How can a small protein grip a surface where acidic side chains, methionines and the exposed edge of a strand lie close together? Charged groups and backbone amides are costly to strip of water unless they find partners, whereas nonpolar groups favor burial. This was the problem posed by a HicB family antitoxin from a type II toxin-antitoxin system of Oscillospiraceae.

Target sequence: MKAVYPVVFTKLSDGYMAYIPDLDSNTQGDSLAEAIEMARDVIGMMGIDKEDDGLEIPKPSEASSIQYKENEFVSMVDIDFLEYRKASDNRSVKKTLTIPSWLNARAEKEHINFSSVLQMALKQQLHVE

Starting 63-residue minibinder: MRRVRLTFFFETGGKTREMRSLARAPDADEEKLRRRVERMVREVLRQLRRRADRVRVRIEERQ

This is the structural model for those sequences.
Amino acid sequence: MKAVYPVVFTKLSDGYMAYIPDLDSNTQGDSLAEAIEMARDVIGMMGIDKEDDGLEIPKPSEASSIQYKENEFVSMVDIDFLEYRKASDNRSVKKTLTIPSWLNARAEKEHINFSSVLQMALKQQLHVE
Amino acid sequence: MRRVRLTFFFETGGKTREMRSLARAPDADEEKLRRRVERMVREVLRQLRRRADRVRVRIEERQ
């Protein structure tokens, strides 16, 4: 669940580029702090995508094996894939529902947002925000 | 947060490779998202120009 990936950071004139060799992925930030946050986010996203596709998440390389240039440096970025997946559970899912046709017609005529109404009703029944 | 994934397809020595990138910005800030996507494309293409013969970019907004 927890892992630490080496990340190659490149200083830019207006921020940082971050490259994750084990995932052949990159991202960026306006500051080093943001670039580190973005690196953790892209590692989490790529790892979850791999798992959802039935693939293994690539294991981290040793930091000492990562080659980098003079204007770059390597730092380790931690990730907890379980916690990342829990945090991303707020993402929308598609549900197919059946409602009476008269109700659907009335709701569409009134331009009702079905998703919003469903979410509000569910949150109320579950006693959540 | 809006998230945009870019996939760069490039050829090196006759082999096709992929590199994936992530950009994000607050939901209400379309200009920031556009600027970050443009910067990503610029910087990745600059890094690839010495390694690759052809580059294609696919841009997808993530939910």
């Amino acid at each position: 669940m927890k892992a630490v990936y080496p990340v190659v950071f490149t200083k830019l004139s207006d921020g940082y580029m971050a490259y994750i060799p084990d995932l052949d992925s990159n991202t960026q930030g306006d500051s080093l702090a943001e670039a580190i946050e973005m690196a953790r986010d892209v590692i989490g996203m790529m790892g979850i995508d791999k798992e959802d596709d039935g693939l293994e998440i690539p294991k981290p390389s040793e930091a000492s094996s990562i080659q980098y240039k003079e204007n770059e440096f390597v730092s380790m970025v931690d990730i907890d894939f379980l916690e990342y997946r829990k945090a991303s559970d707020n993402r929308s899912v598609k549900k197919t529902l059946t409602i009476p046709s008269w109700l659907n017609a009335r709701a569409e005529k009134e331009h009702i947002n079905f998703s919003s109404v469903l979410q509000m009703a569910l949150k109320q029944q579950l006693h959540v925000e | 947060m809006r998230r945009v994934r870019l996939t760069f397809f490039f050829e090196t020595g006759g082999k096709t490779r992929e590199m994936r990138s992530l950009a994000r910005a607050p939901d209400a800030d379309e200009e920031k998202l556009r600027r970050r996507v443009e910067r990503m494309v610029r910087e990745v293409l600059r890094q690839l120009r010495r390694r690759a013969d052809r580059v294609r970019v696919r841009i997808e907004e993530r939910q």

All structures were computed, and the effect of each replacement was inferred from those predictions rather than measured. At the start, the binder's second strand paired with the target's backbone at Asp24 and Asn26. Its first helix lay across the target's sheet, and its first strand reached a target helix. Each mutant was built on the best design so far, called the baseline.

## Mutant 1: Arg39Asn

The Arg39Asn mutant was predicted to bind less avidly than the baseline. From the binder's helix, Arg39 had formed salt bridges with target Asp14 and Asp30, and hydrogen bonds with target Gln28 and the Asp14 backbone. Asparagine only grazed Gln28, probably lacking both the reach and the charge for this network. Arg39 stayed.

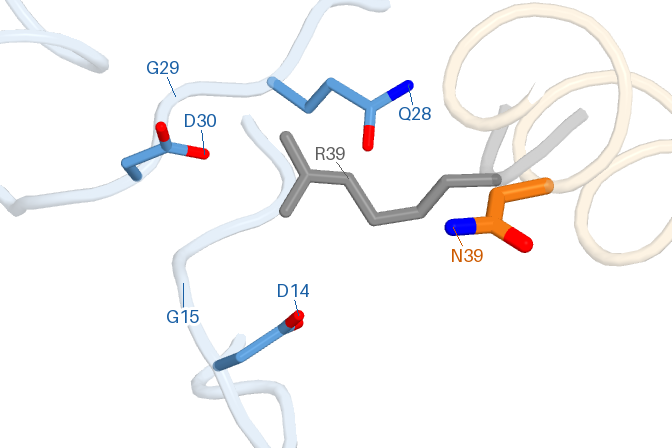
Arg39Asn beside target Asp14, Gln28 and Asp30, with the old side chain gray, the new one orange and target residues blue. Throughout, dashed lines are the polar contacts of just the one model drawn; the text follows the consensus of the predictions, so the two can differ.

## Mutant 2: Met40Gln

Taken on its own, Met40Gln appeared binding-neutral in the model. This helix methionine had rested against target Met17, Asn26, Thr27 and Gln28. Glutamine still packed against the last two and hydrogen-bonded to Asn26 and Gln28, so polar gains may have offset lost packing. Methionine was retained.

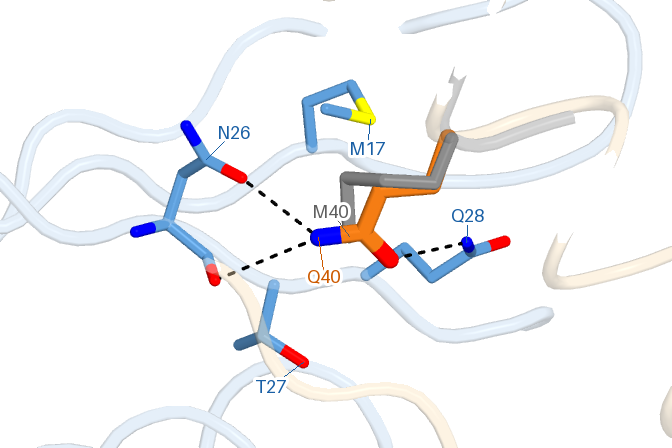
Met40Gln with target Met17, Asn26, Thr27 and Gln28.

## Mutant 3: Arg20Tyr

In predicted binding, Arg20Tyr made the binder superior to the baseline. Either residue paired the second strand with target Asp24 and Asn26 and lay against target Met46. Elsewhere, binder Arg3 gained a hydrogen bond to target Tyr84, and binder Arg5 met target Met45. A ring may suit the neighboring methionine, although the unchanged local contacts did not establish this. Tyr20 was carried forward.

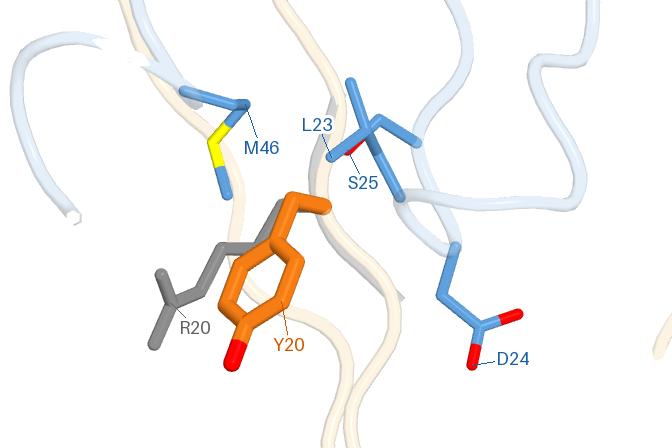
Arg20Tyr near target Asp24, Ser25 and Met46.

## Mutant 4: Met40Leu

Met40Leu was computed to be favorable for binding and joined the baseline. Methionine had by now touched only target Thr27 and Gln28, while leucine also reached target Met17. Binder Arg36 gained packing against target Gln28, though binder Ser21 lost a hydrogen bond to target Asn26. The branched, less flexible leucine may have fitted the sheet more snugly.

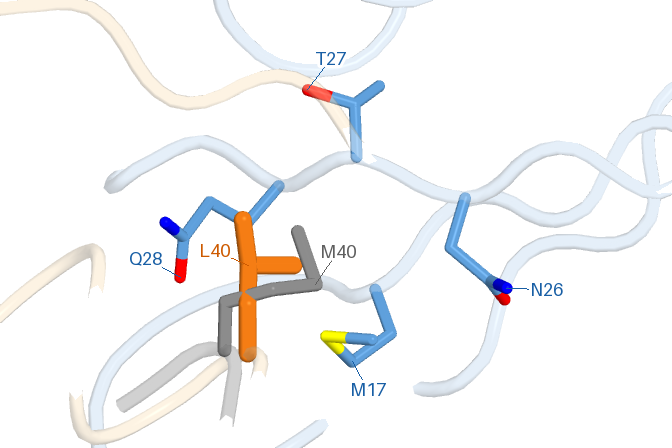
Met40Leu with target Met17, Thr27 and Gln28.

## Mutant 5: Leu40Tyr

Modelled binding under Leu40Tyr was severely impaired. Leucine had nestled against target Met17, Thr27 and Gln28, but the mutant could not be placed reliably on the target. Since methionine, glutamine and leucine had all been accommodated, the rigid ring was probably too bulky. Leu40 remained.

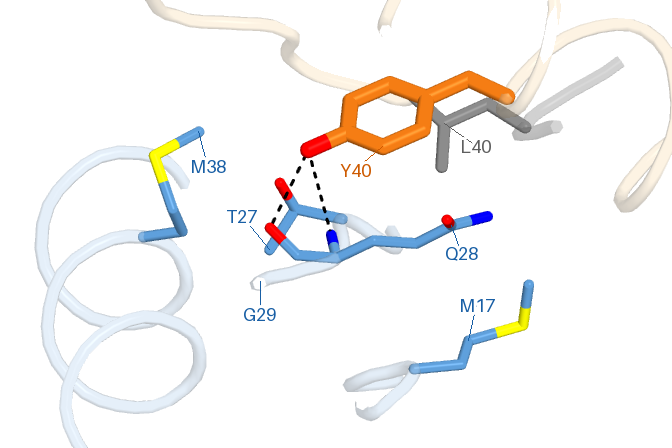
Leu40Tyr among target Met17, Thr27, Gln28 and Met38.

## Mutant 6: Met19Ser, Arg24Gln, Arg39Lys and Glu43Pro

Together, Met19Ser, Arg24Gln, Arg39Lys and Glu43Pro gave a far poorer predicted binder, and all were dropped. On the binder's second strand, Met19 had brushed target Asp24 and Asn26, and Arg24 had bridged to target Glu37 and Asp41. On its helix, Arg39 had held its polar network and Glu43 had touched target Met17. No trustworthy arrangement emerged for the mutant. Lost salt bridges or a helix distorted by proline were plausible causes, but no single replacement could be blamed.

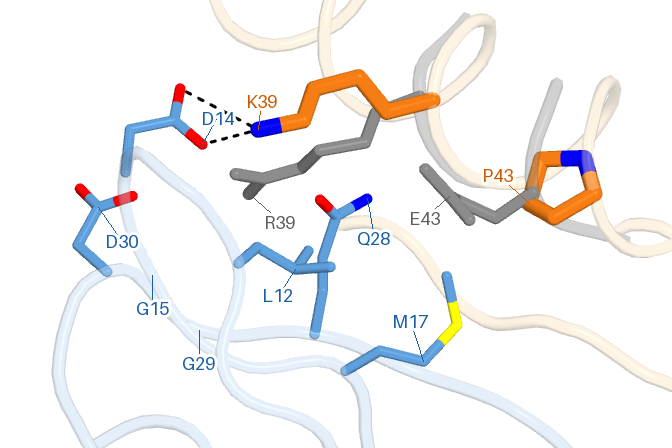
Arg39Lys and Glu43Pro with target Leu12, Asp14, Met17, Gln28 and Asp30.

## Mutant 7: Arg35Phe, Arg36Tyr, Gln47Arg and Arg54Asp

The mutant carrying Arg35Phe, Arg36Tyr, Gln47Arg and Arg54Asp was expected to bind more avidly, and it became the baseline. In the helix, Tyr36 gave up arginine's salt bridges to target Asp30 and Glu34 for a hydrogen bond and packing with Asp30. Where Gln47 had lacked a stable partner, Arg47 hydrogen-bonded to target Thr10, lay against target Tyr19 and formed a salt bridge with target Glu72. Of the other two previously unengaged positions, Phe35 skimmed target Asp14, while Asp54, in a loop, stayed out of contact. The gain belonged to the four as a set.

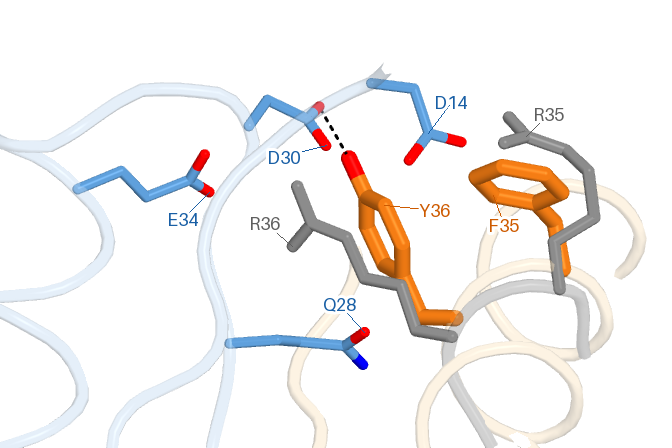
Arg36Tyr and Arg35Phe near target Asp14, Gln28, Asp30 and Glu34.

## Mutant 8: Phe35Leu

By itself, Phe35Leu appeared to disfavor binding in the prediction. Leucine lost the ring's glancing contact with target Asp14, too faint an interaction to explain the result well. Phe35 was kept.

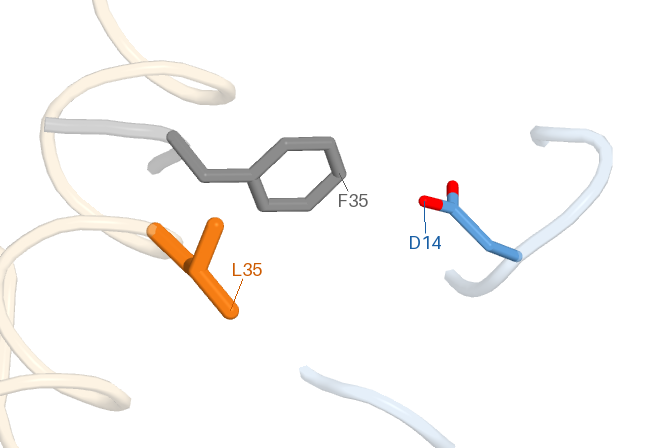
Phe35Leu beside target Asp14.

## Mutant 9: Ser21Tyr and Arg47Leu

In modelled binding, Ser21Tyr with Arg47Leu made the binder far inferior to the baseline. On the second strand, serine had touched only target Asn26, whereas tyrosine spread to Thr27 and Gln28, hydrogen-bonding to the latter. Binder Tyr36 lost its hydrogen bonds to target Gln28 and Asp30. Leu47 surrendered arginine's contacts and merely grazed target Met17. Crowding at position 21 and lost pairing at 47 could both have contributed, and neither replacement was kept.

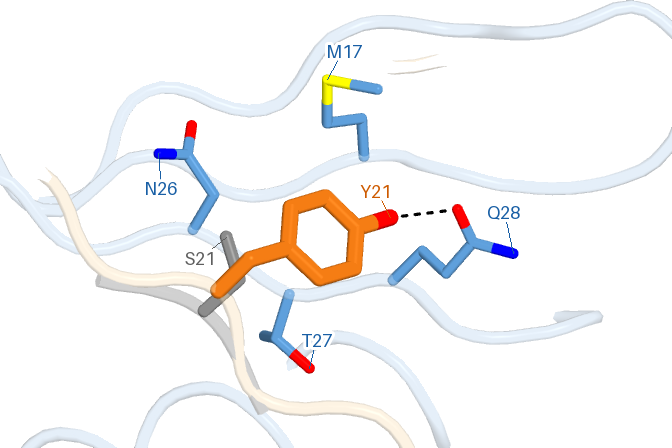
Ser21Tyr with target Met17, Asn26, Thr27 and Gln28.

## Mutant 10: Leu22Lys

Leu22Lys was predicted to be strongly unfavorable for binding. From the second strand, leucine had pressed against Met38, Asp41, Val42 and Met45 of the target helix. Lysine kept the backbone pairing and bridged to Asp41, but lost both methionines and came close to the positive target Arg91. Binder Arg24 also lost its own bridge to Asp41. This largely nonpolar patch seemed ill suited to a charge, and Leu22 stayed.

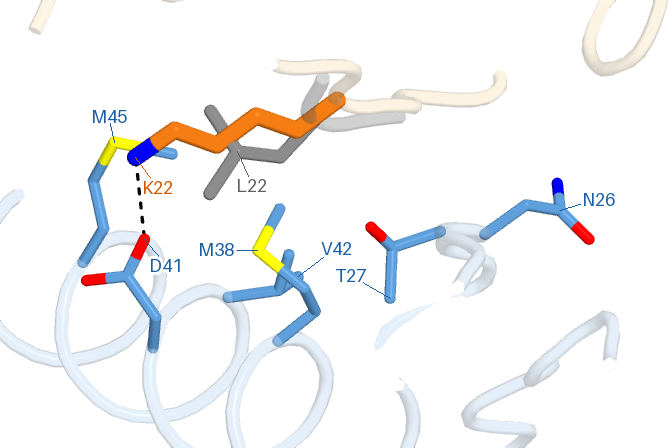
Leu22Lys among target Met38, Asp41, Val42 and Met45.

## Mutant 11: Glu43Ser

Computed binding under Glu43Ser was greatly impaired, so this helix glutamate remained. It had packed against target Leu12 and Met17, while serine reached only Met17. Glutamate's value probably lay in its length, since even a charged side chain offers methylene groups for packing. Serine's weaker helix preference may also have mattered.

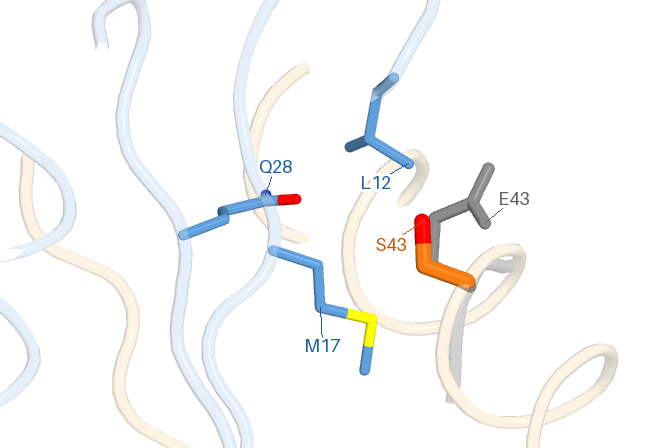
Glu43Ser with target Leu12, Met17 and Gln28.

## Mutant 12: Gln63Asn

With Gln63Asn, the binder was predicted to be on par with the baseline. The terminal glutamine's backbone hydrogen bond with target Arg91 dwindled to a light touch, suggesting that this contact at the chain's end mattered little. The baseline was unchanged.

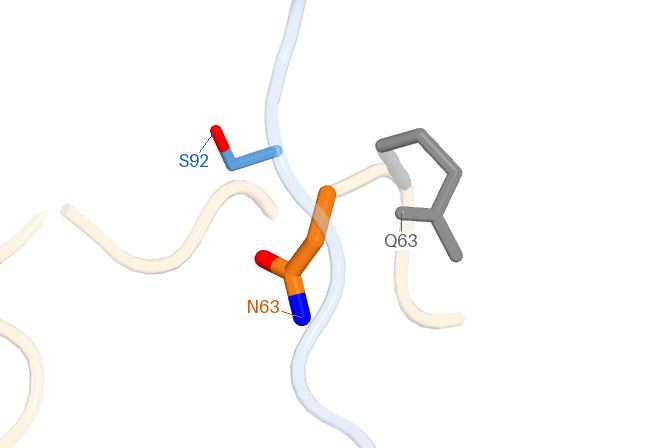
Gln63Asn near target Ser92.

## Mutant 13: Arg47Gln and Gln63Asn

The mutant combining Arg47Gln and Gln63Asn was expected to bind less avidly and was set aside. Gln47 lost arginine's contacts with target Thr10, Tyr19 and Glu72, only brushing target Asn26, while Asn63 skimmed target Arg91 and Ser92. Binder Tyr20 also lost a hydrogen bond with Asn26. Because Gln63Asn alone had been neutral, the loss pointed to position 47, where arginine's reach and charge probably counted.

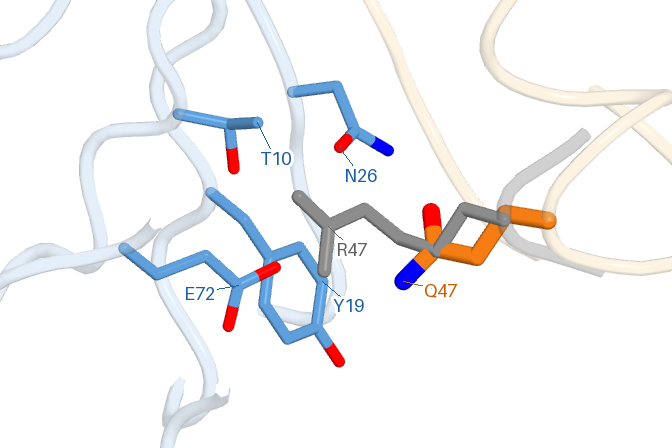
Arg47Gln with target Thr10, Tyr19, Asn26 and Glu72.

## Mutant 14: Ser21Gly

Taken alone, Ser21Gly appeared to favor binding in the model and was adopted. Glycine had less contact with target Asn26 than serine, binder Arg17 lost a salt bridge to target Asp24, and binder Leu40 drew away from target Gln28. These losses did not explain the gain, although relief of crowding would also fit the result involving Tyr21.

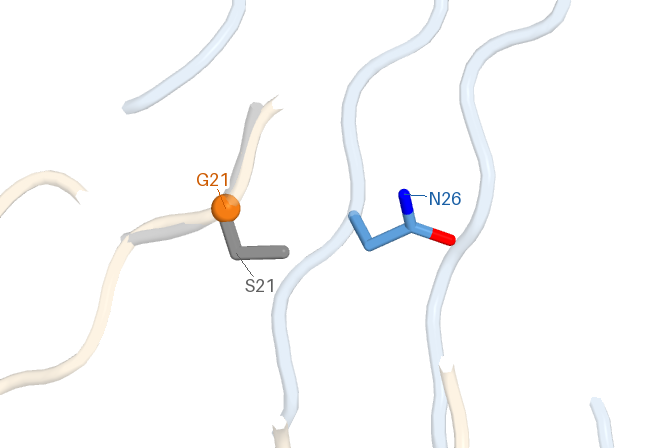
Ser21Gly beside target Asn26.

## Mutant 15: Tyr36Phe

In predicted binding, Tyr36Phe left the binder level with the baseline. Phenylalanine lost the hydrogen bond to target Asp30 but still lay against it, kept the backbone hydrogen bond with target Gln28 and added packing there. The hydroxyl thus seemed dispensable, though Tyr36 was retained.

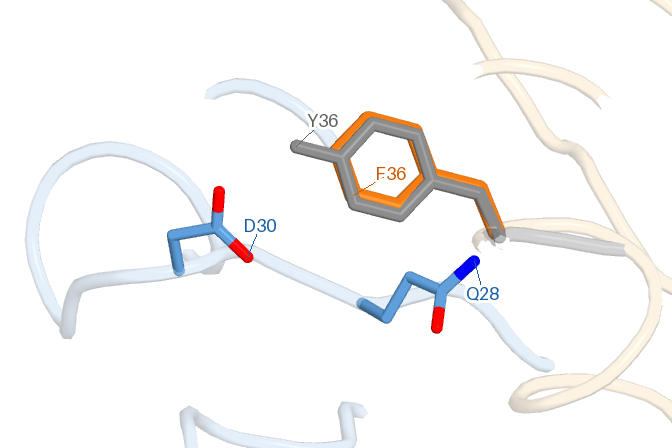
Tyr36Phe with target Gln28 and Asp30.

## Mutant 16: Tyr20His

Tyr20His was computed to be neutral for binding. Histidine preserved the backbone pairing with target Asp24 and Asn26 and the packing against target Ser25 and Met46. Either flat ring apparently served, and Tyr20 stayed.

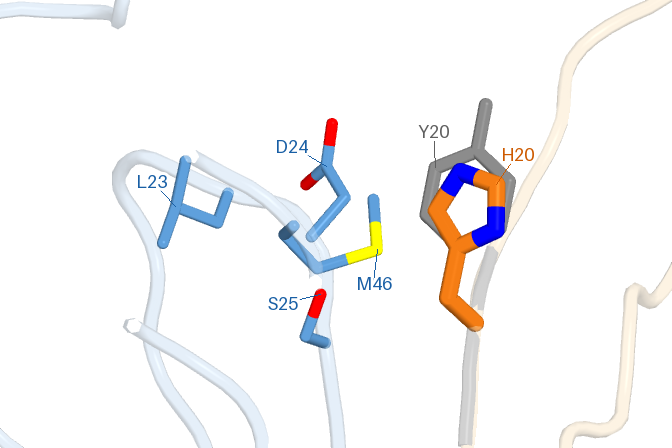
Tyr20His near target Asp24, Ser25 and Met46.

## Mutant 17: Arg5Leu and Glu31Ala

Predicted binding under Arg5Leu and Glu31Ala was improved, and both were kept. On the first strand, Leu5 maintained contact with target Met45 and traded arginine's salt bridge with target Asp49 for packing against target Met46. Helix position 31 had no lasting contact before or after. Binder Arg24 gained a bridge to target Glu34, while binder Leu40 lost touch with target Met17. Covering the methionines and removing a negative charge from the partner of an acidic target might each have helped, but the effects were not separated.

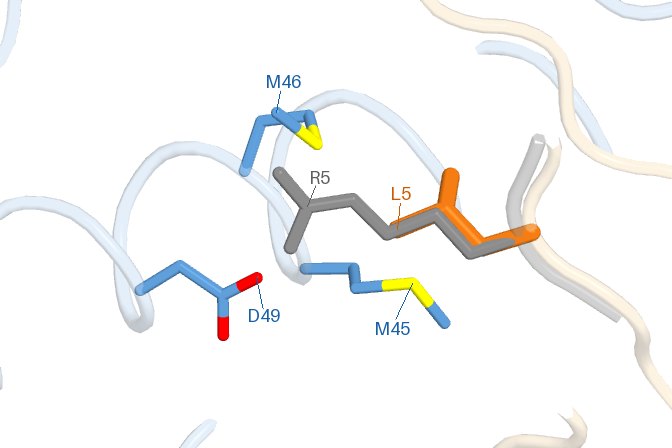
Arg5Leu with target Met45, Met46 and Asp49.

## The resulting design and the target's preferences

Mutant 17 was the best design overall, with far better predicted binding than the start and a confidently modelled interface. It carried Arg5Leu, Arg20Tyr, Ser21Gly, Glu31Ala, Arg35Phe, Arg36Tyr, Met40Leu, Gln47Arg and Arg54Asp.

Final sequence: MRRVLLTFFFETGGKTREMYGLARAPDADEAKLRFYVERLVREVLRRLRRRADDVRVRIEERQ

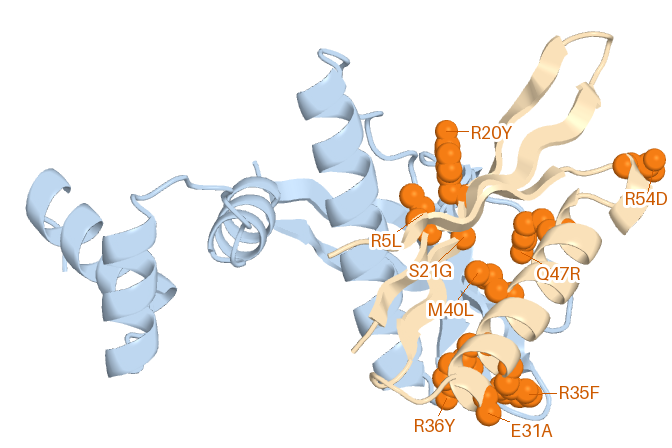
The whole final complex, with the target pale blue, the binder pale orange and side chains that differ from the start as orange spheres.

The predictions favored a binder strand paired with target Asp24 and Asn26, bearing tyrosine or histidine at position 20, glycine at 21 and leucine at 22 against the target's methionine-rich helix. Leucine at binder position 5 extended that nonpolar cover, though it was tried only in a pair.

On the binder's helix, they favored arginines at 39 and 47 to reach target carboxylates, leucine at 40 and the length of glutamate at 43. Phenylalanine was preferred to leucine at 35, and either tyrosine or phenylalanine served at 36. They argued against a positive charge at 22, a bulky ring at 40 and shorter side chains at 39, 43 or 47, and less certainly against bulk at 21 or proline within the helix.